The target was the NIF system FeS cluster assembly NifU C-terminal domain-containing protein from Coriobacteriia.

Target sequence: MAVNRELLEATLDVIRQSLQADGGDVELIDVDDDGTVTLEMTGACAGCPMSAYDMSEGIERILIEHVPGVTHVRPAMM

Starting nanobody (VHH), numbered sequentially along the chain: QLQLVESGGGLVQAGGSLRLSCTASGRTNLMGWFRQGPGKEREFVALIIVGRGRTYYADSVKGRFTISRDNAKNTLYLQMNSLKSEDTAVYYCAAYDLDNAALTLTEYWGKGTRVTVSS

The two are predicted to dock like this:
């Protein structure tokens, strides 16, 4: 099943809106044919200490559950 | 617990218009419409980001359907124009609530409102 790009982007927008309230951000870098989504995590805040890997696991859970076609989420390398 | 109540469905001739409404009992982060036609899987129709107001549409409805929200009434609308027989479906209101601390997204669904488009 191919990833629905609009639904993916809408779901990420909700997540981004929440992250930005705490000084963080997320950008969609890539979606491959296998359903792997690559995200770039940025930002700093006193109340938002999660590592990029911890954040990508949480986002992965959300995307797999709510966006058909997503199989895996990974953080971007530089 | 968030409750969603849809209304506005009915029988309409092809080429006609309908407006669906969905009233939510509380605030959410994202609201939208999905539909399920006879013998088909439920499919995405439209979404709106609460607050920012950015909208997203399935390709099959772009230019014909408009999603909107009345913040004061906490009511979501779907204006459906130029209806086609393939738009026949049960339309479901959906809402999504994100818990920042747990990074958990909760889905809420209405019971649906039936739209039938006759030739």
């Amino acid at each position: 099943m191919a990833v629905n790009r609009e639904l993916l982007e809408a779901t990420l927008d909700v997540i981004r809106q929440s992250l930005q309230a705490d000084g963080g951000d997320v950008e969609l870098i890539d979606v491959d044919d296998d359903g792997t989504v690559t995200l770039e995590m940025t930002g700093a805040c006193a109340g938002c200490p999660m590592s990029a890997y911890d954040m990508s696991e949480g986002i992965e859970r959300i995307l797999i559950e709510h966006v058909p076609g997503v199989t895996h989420v990974r953080p971007a390398m530089m | 617990q968030l409750q969603l109540v849809e209304s506005g469905g009915g029988l309409v001739q092809a080429g006609g218009s309908l407006r669906l409404s969905c009233t939510a009992s509380g605030r959410t982060n994202l609201m939208g419409w999905f539909r399920q036609g006879p013998g088909k899987e439920r499919e995405f129709v439209a979404l709106i980001i609460v607050g920012r107001g950015r909208t997203y549409y399935a390709d099959s409805v772009k230019g014909r359907f408009t999603i909107s929200r009345d913040n004061a009434k906490n009511t979501l609308y779907l204006q459906m124009n130029s209806l086609k027989s393939e738009d026949t479906a049960v339309y479901y209101c959906a809402a999504y609530d994100l818990d920042n601390a747990a990074l958990t997204l909760t889905e809420y669904w209405g019971k649906g409102t039936r739209v039938t488009v006759s030739s």

All structures and binding outcomes described here were computed predictions, not measurements.

## Mutant 1: A102D

With A102D swapped in, the nanobody was predicted to bind about as well as the starting design. Binder Ala102 made a backbone hydrogen bond to target Arg61, and aspartate kept it. Backbone bonds need no particular side chain, which probably explained the tolerance. The starting design was retained.

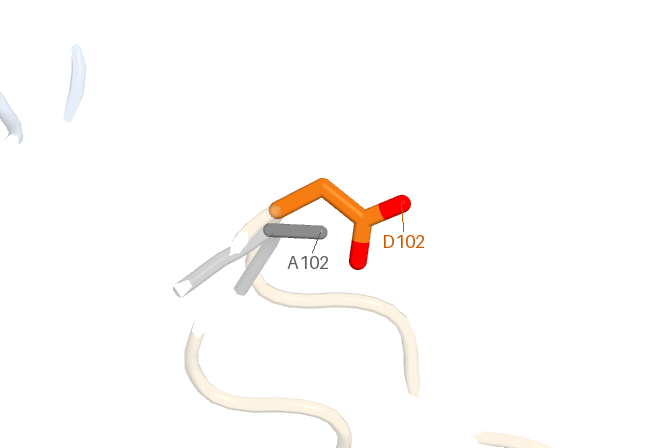
The A102D site, with the old side chain gray and the new one orange; target residues, blue in close-ups, were too distant to draw here. The close-ups each come from a single predicted structure, whose polar contacts are dashed; a bond that most other predictions lack is treated as absent in the text.

## Mutant 2: N100H

When N100H was introduced, predicted binding held roughly steady. Like binder Asn100, histidine lay against target Ser18 and hydrogen-bonded to it, and it also bonded to target Asp22. Polar groups give up bonds with water to pair with each other, so an added hydrogen bond can bring little net gain. Asn100 stayed.

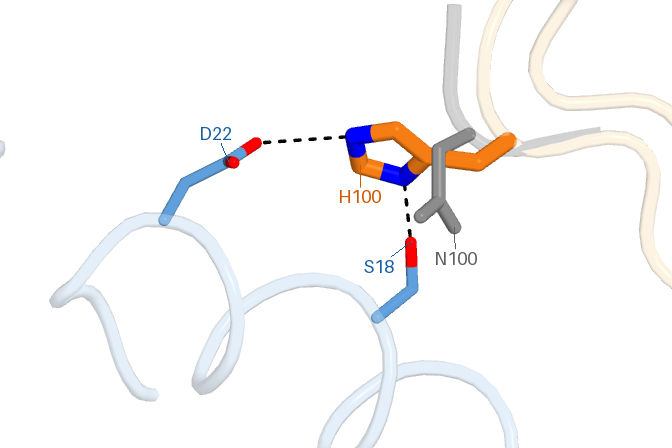
N100H beside target Ser18 and Asp22.

## Mutant 3: L103F

Next to the starting design, the L103F mutant was predicted to bind far better. Binder Leu103 rested on target Gly58 and Ile62. Phenylalanine kept those contacts and the backbone hydrogen bond to target Arg61, while also reaching target Ile15 and Ile59. The larger ring apparently filled a hydrophobic space between helices, outweighing the loss of packing between binder Asn100 and target Ser18. This became the best design so far.

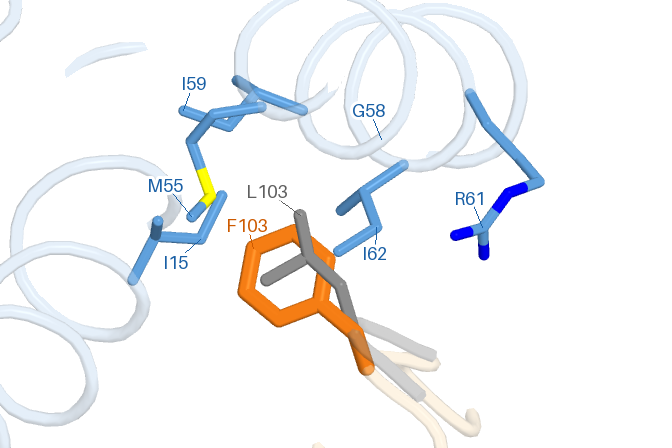
L103F among target Ile15, Met55, Gly58, Ile59, Arg61 and Ile62.

## Mutant 4: N100S

Swapping in N100S gave a far weaker predicted binder. Serine still hydrogen-bonded to target Ser18. Elsewhere, target Ile15 lost its contact with binder Phe103 and met binder Leu98 instead, while binder Leu47 and Arg52 gained interactions with target Ala10 and Gln17, respectively. These shifts did not clearly explain so large a drop. Asn100 was kept.

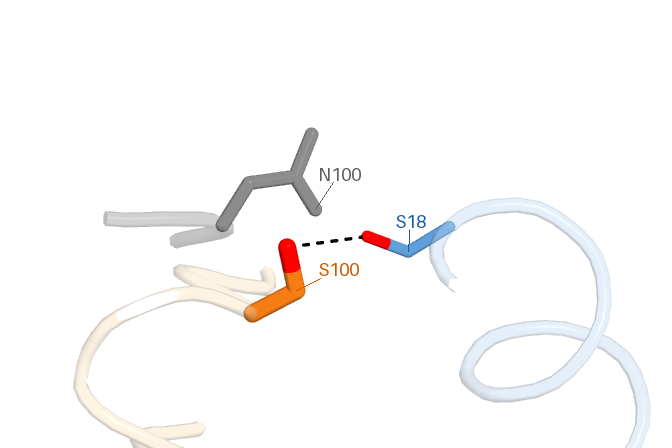
N100S beside target Ser18.

## Mutant 5: L105F

When L105F was introduced into the best design so far, predicted binding declined sharply. Binder Leu105 had nestled against target Ile62 and His66, with a backbone hydrogen bond to the latter. The mutant could not be placed reliably on the target, so its contacts were unknown. A rigid ring may have been too bulky for this site, and leucine remained.

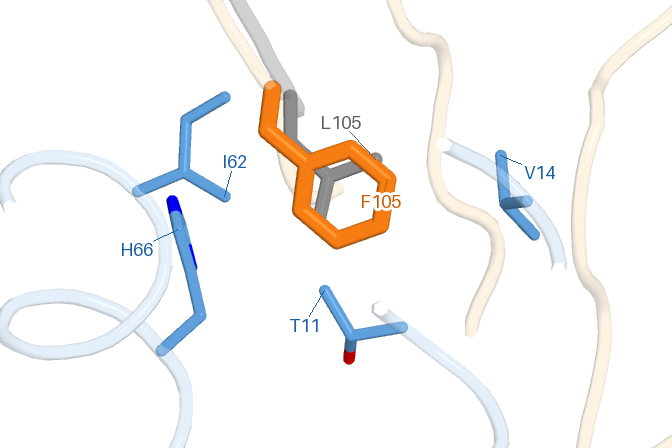
L105F with target Thr11, Val14, Ile62 and His66.

## Mutant 6: Y56N and E107D

Compared with the best design so far, the mutant carrying Y56N and E107D was predicted to bind far worse. Binder Tyr56 had lain across target Glu6, Glu9 and Ala10, while binder Glu107 had touched and hydrogen-bonded to target His66. No dependable arrangement of the complex emerged. Both replacements shortened a contacting side chain, but their effects could not be separated, and neither was kept.

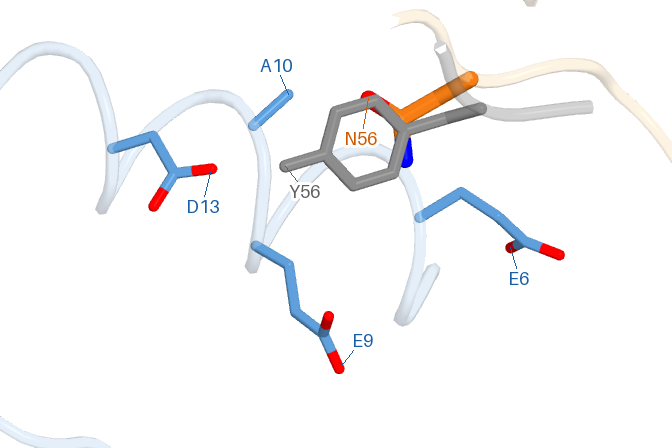
Y56N with target Glu6, Glu9, Ala10 and Asp13.

## Mutant 7: N100R and L105K

With N100R and L105K swapped in, the nanobody ended up a far weaker predicted binder, and its position on the target was uncertain. Arginine replaced a compact hydrogen-bonding partner of target Ser18, and lysine put a charge where leucine had covered target Ile62 and His66. Burying a charge is costly, although either replacement could have been responsible. Both were dropped.

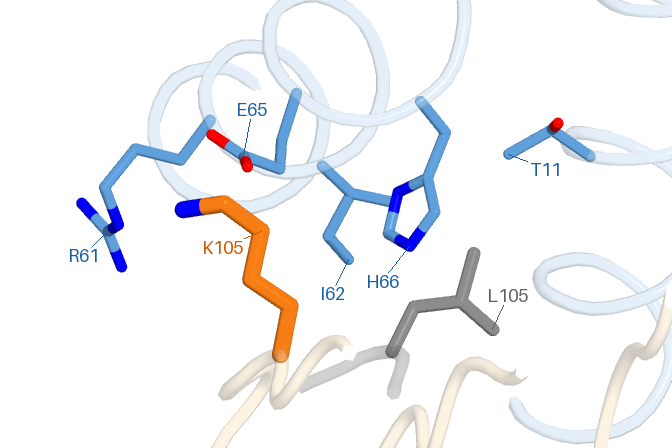
L105K with target Thr11, Arg61, Ile62, Glu65 and His66.

## Mutant 8: E107V

When E107V was introduced, predicted binding improved. Valine gave up the glutamate's hydrogen bond to target His66 but still sat against that residue. Removing a negative charge near target Glu65 may have helped. Distant contacts also shifted: binder Phe44 gained target Asn4 and Leu7, and binder Leu47 moved from target Leu7 to Ala10. E107V was carried forward alongside L103F.

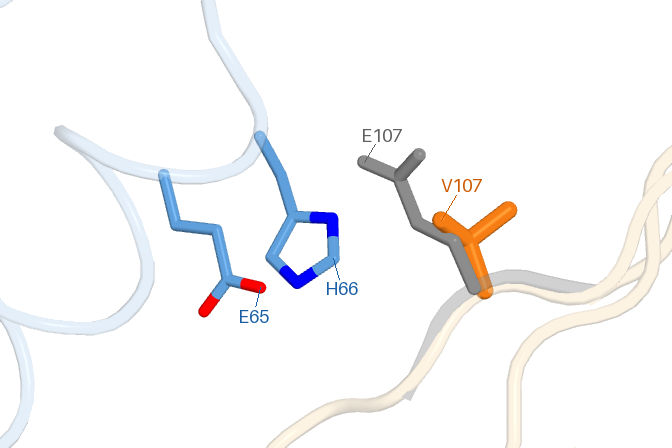
E107V beside target Glu65 and His66.

## Mutant 9: M31E

Next to the best design so far, the M31E mutant was predicted to bind about equally well. Neither methionine nor glutamate at binder position 31 touched the target consistently, which probably explained why the new charge mattered little. Neighbouring binder Leu30 picked up a contact with target Ala10. The replacement was not adopted.

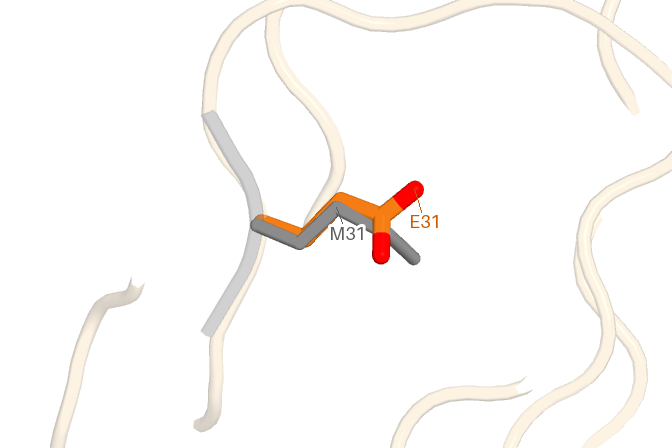
The M31E site, with no target residue near enough to draw.

## Mutant 10: N29Q and L30K

Swapping in N29Q and L30K left a far weaker predicted binder. Binder Asn29 had only grazed target Val14, and glutamine made no lasting contact. Binder Lys30 leaned on Val14 as leucine had, adding a hydrogen bond to its backbone, while binder Tyr96 lost target His66. A charge beside the nonpolar valine may have been unfavorable, but L30K was not tested alone. Both replacements were discarded.

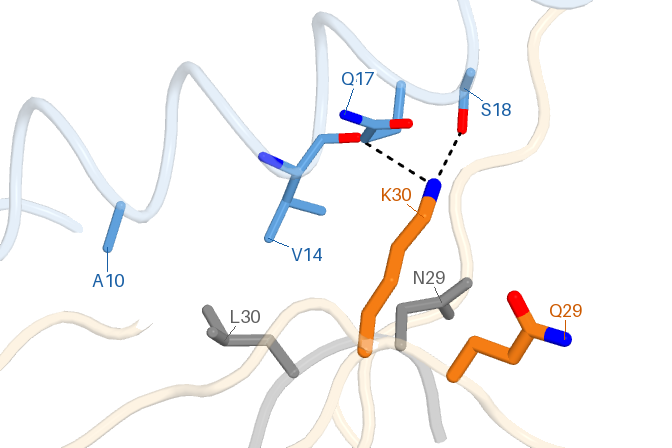
L30K and N29Q with target Ala10, Val14, Gln17 and Ser18.

## Mutant 11: N100Q and V107Y

When N100Q and V107Y were introduced together, predicted binding fell steeply. Binder Asn100 had hydrogen-bonded to target Ser18, and binder Val107 had rested on target His66. Both side chains grew, so crowding was plausible, but there was no trustworthy model of the complex to confirm it. Neither was carried forward.

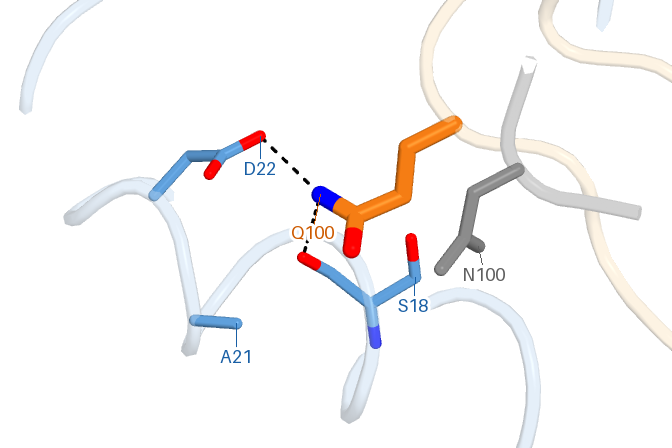
N100Q with target Ser18, Ala21 and Asp22.

## Mutant 12: T106M

Beside the best design so far, the T106M mutant was predicted to bind worse. Binder Thr106 only brushed target His66, methionine found no steady partner, and binder Arg52 gained a contact with target Gln17. These changes explained little. Threonine, which was retained, may have helped shape the loop carrying binder Leu105 and Val107.

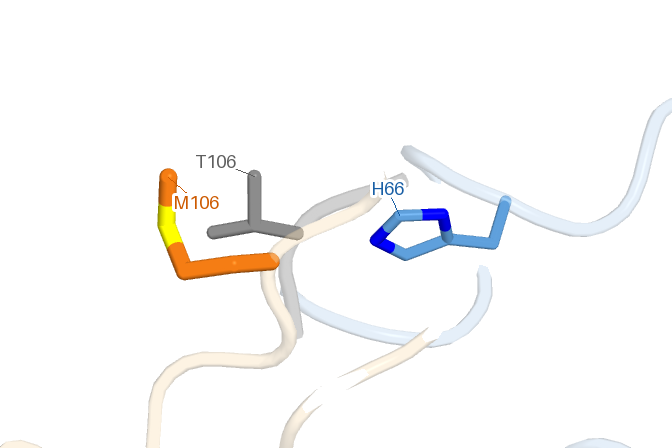
T106M beside target His66.

## Mutant 13: L30G and R54K

With L30G and R54K swapped in, predicted binding ended up much as before. Glycine lost the contact of binder Leu30 with target Val14. Binder Arg54 had skimmed target Glu9 and Asp13, whereas lysine skimmed only Asp13. Among other shifts, binder Ile49 reached Val14 and binder Asn29 gained a backbone hydrogen bond to target Gln17, perhaps compensating. The best design so far was unchanged.

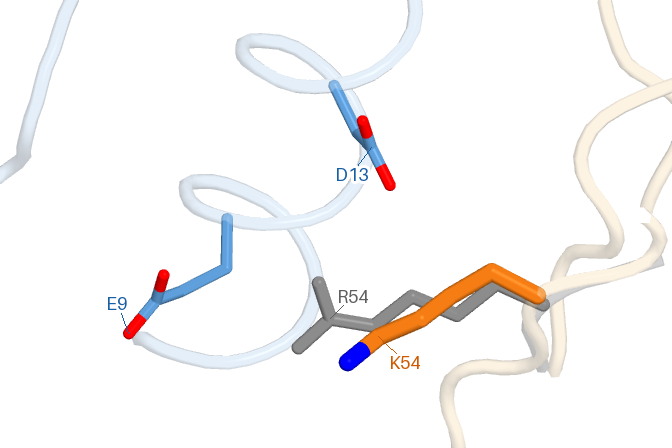
R54K with target Glu9 and Asp13.

## Mutant 14: V107Y

When V107Y was introduced alone, predicted binding declined greatly, and no reliable binding geometry was found. Tyrosine was probably too large for the spot where valine met target His66. This replacement was enough to produce a loss like that of mutant 11, leaving the effect of N100Q unknown. Binder Val107 stayed.

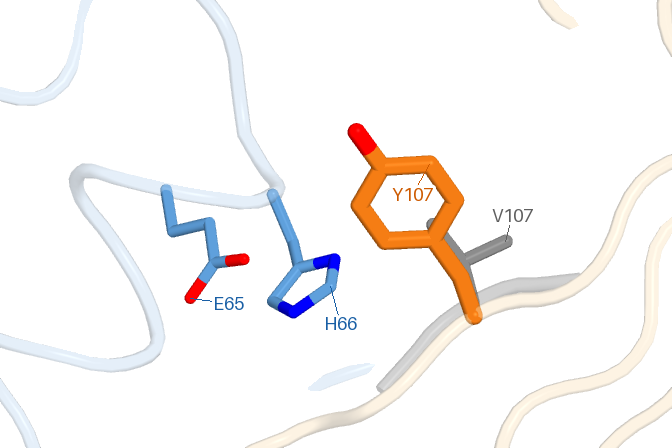
V107Y laid onto the earlier design's pose, with target Glu65 and His66.

## Mutant 15: F103W

Next to the best design so far, the F103W mutant was expected to bind about equally well. On the target, tryptophan kept Gly58, Ile59 and the backbone bond to Arg61, but traded Ile15 and Ile62 for Met55. Binder Arg52 and Ala102 also gained hydrogen bonds to target Gln17 and Arg61, respectively. The site seemed to accept either aromatic side chain, and phenylalanine was retained.

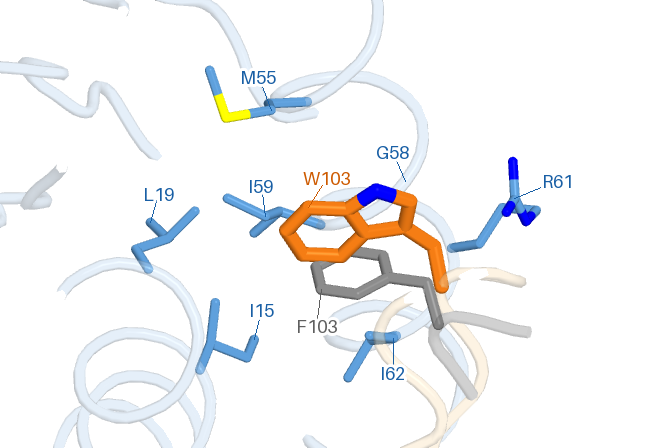
F103W among target Ile15, Leu19, Met55, Gly58, Ile59, Arg61 and Ile62.

## Mutant 16: I49L and Y56A

Swapping in I49L and Y56A produced a far weaker predicted binder. Leucine touched target Asp13 just as binder Ile49 had. Binder Tyr56 had spanned target Glu6, Glu9, Ala10 and Asp13, hydrogen-bonding to the last, whereas alanine reached only Glu6. Losing the ring and its hydroxyl seemed the likelier cause, though it was not isolated. Neither replacement was kept.

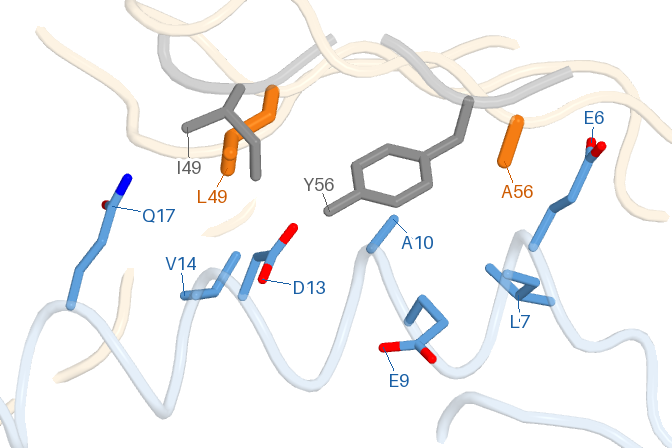
Y56A and I49L with target Glu6, Leu7, Glu9, Ala10, Asp13, Val14 and Gln17.

## Mutant 17: L30I and T106N

When L30I and T106N were introduced, predicted binding dropped sharply. Binder Ile30 preserved the contact with target Val14, and binder Asn106 lost threonine's faint touch on target His66. Farther away, some contacts formed, but binder Tyr56 and Tyr57 lost interactions with target Glu6. The contacts offered no clear explanation, although this was another loss in a mutant lacking Thr106. Both replacements were set aside.

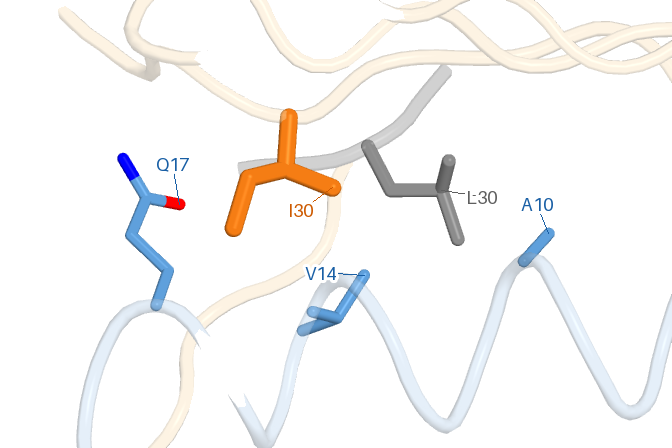
L30I with target Ala10, Val14 and Gln17.

## Mutant 18: I49N and L98M

Compared with the best design so far, the mutant carrying I49N and L98M was predicted to bind better. Binder Ile49 had held a nonpolar side chain against charged target Asp13, whereas asparagine hydrogen-bonded to target Gln17. Binder Met98 kept leucine's contact with target Val14 and extended to target Ser18 and Ile62. A better polar match, methionine's flexible reach, or both could have contributed. The pair was kept.

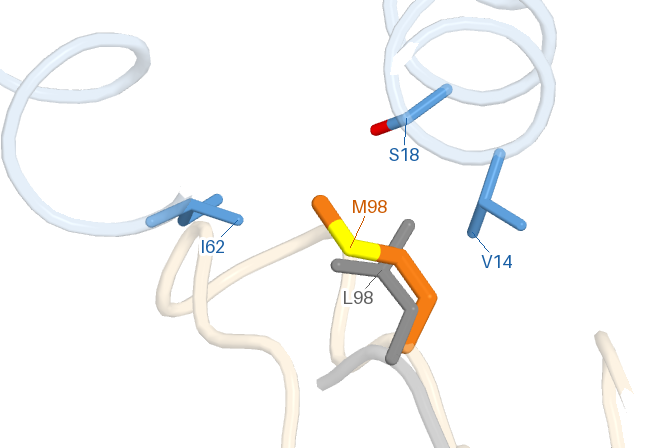
L98M with target Val14, Ser18 and Ile62.

## The resulting design

The best design overall carried I49N, L98M, L103F and E107V. It was predicted to bind far better than the start, with a confidently modelled interface.

Final sequence: QLQLVESGGGLVQAGGSLRLSCTASGRTNLMGWFRQGPGKEREFVALINVGRGRTYYADSVKGRFTISRDNAKNTLYLQMNSLKSEDTAVYYCAAYDMDNAAFTLTVYWGKGTRVTVSS

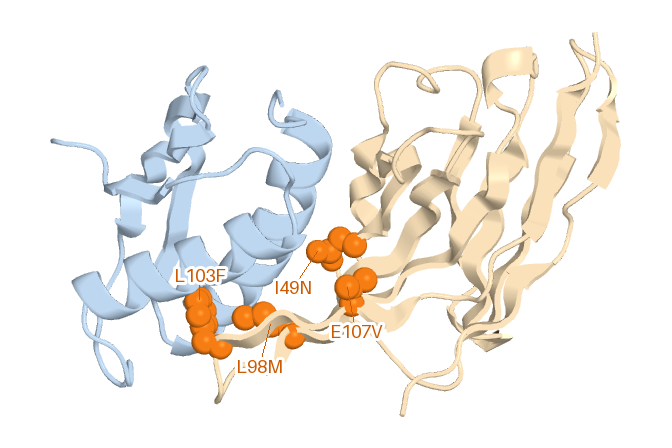
The whole final complex, with the target pale blue, the binder pale orange and the side chains that differ from the start as orange spheres.

The predictions favored a binder that covered the nonpolar surface of the target's helices with side chains of suitable size. Binder position 103 did best with an aromatic ring, phenylalanine or tryptophan, against target Gly58 and Ile59. Around target Ile62 and His66, leucine at binder position 105 and compact valine at 107 were preferred, and the aromatic replacements tried at both were strongly disfavored.

Along the target helix running from Glu6 to Gln20, the predictions favored keeping binder Tyr56, with its broad ring and hydrogen bond to target Asp13, and asparagine or histidine at binder position 100 beside target Ser18. Polar Asn49 and flexible Met98 in the binder were favored as a pair, while positions 31 and 102 each tolerated an acidic residue. The binder changes to avoid included serine at 100 and methionine at 106 and, on the evidence of paired replacements only, small residues at 56 and lysine at 30 or 105.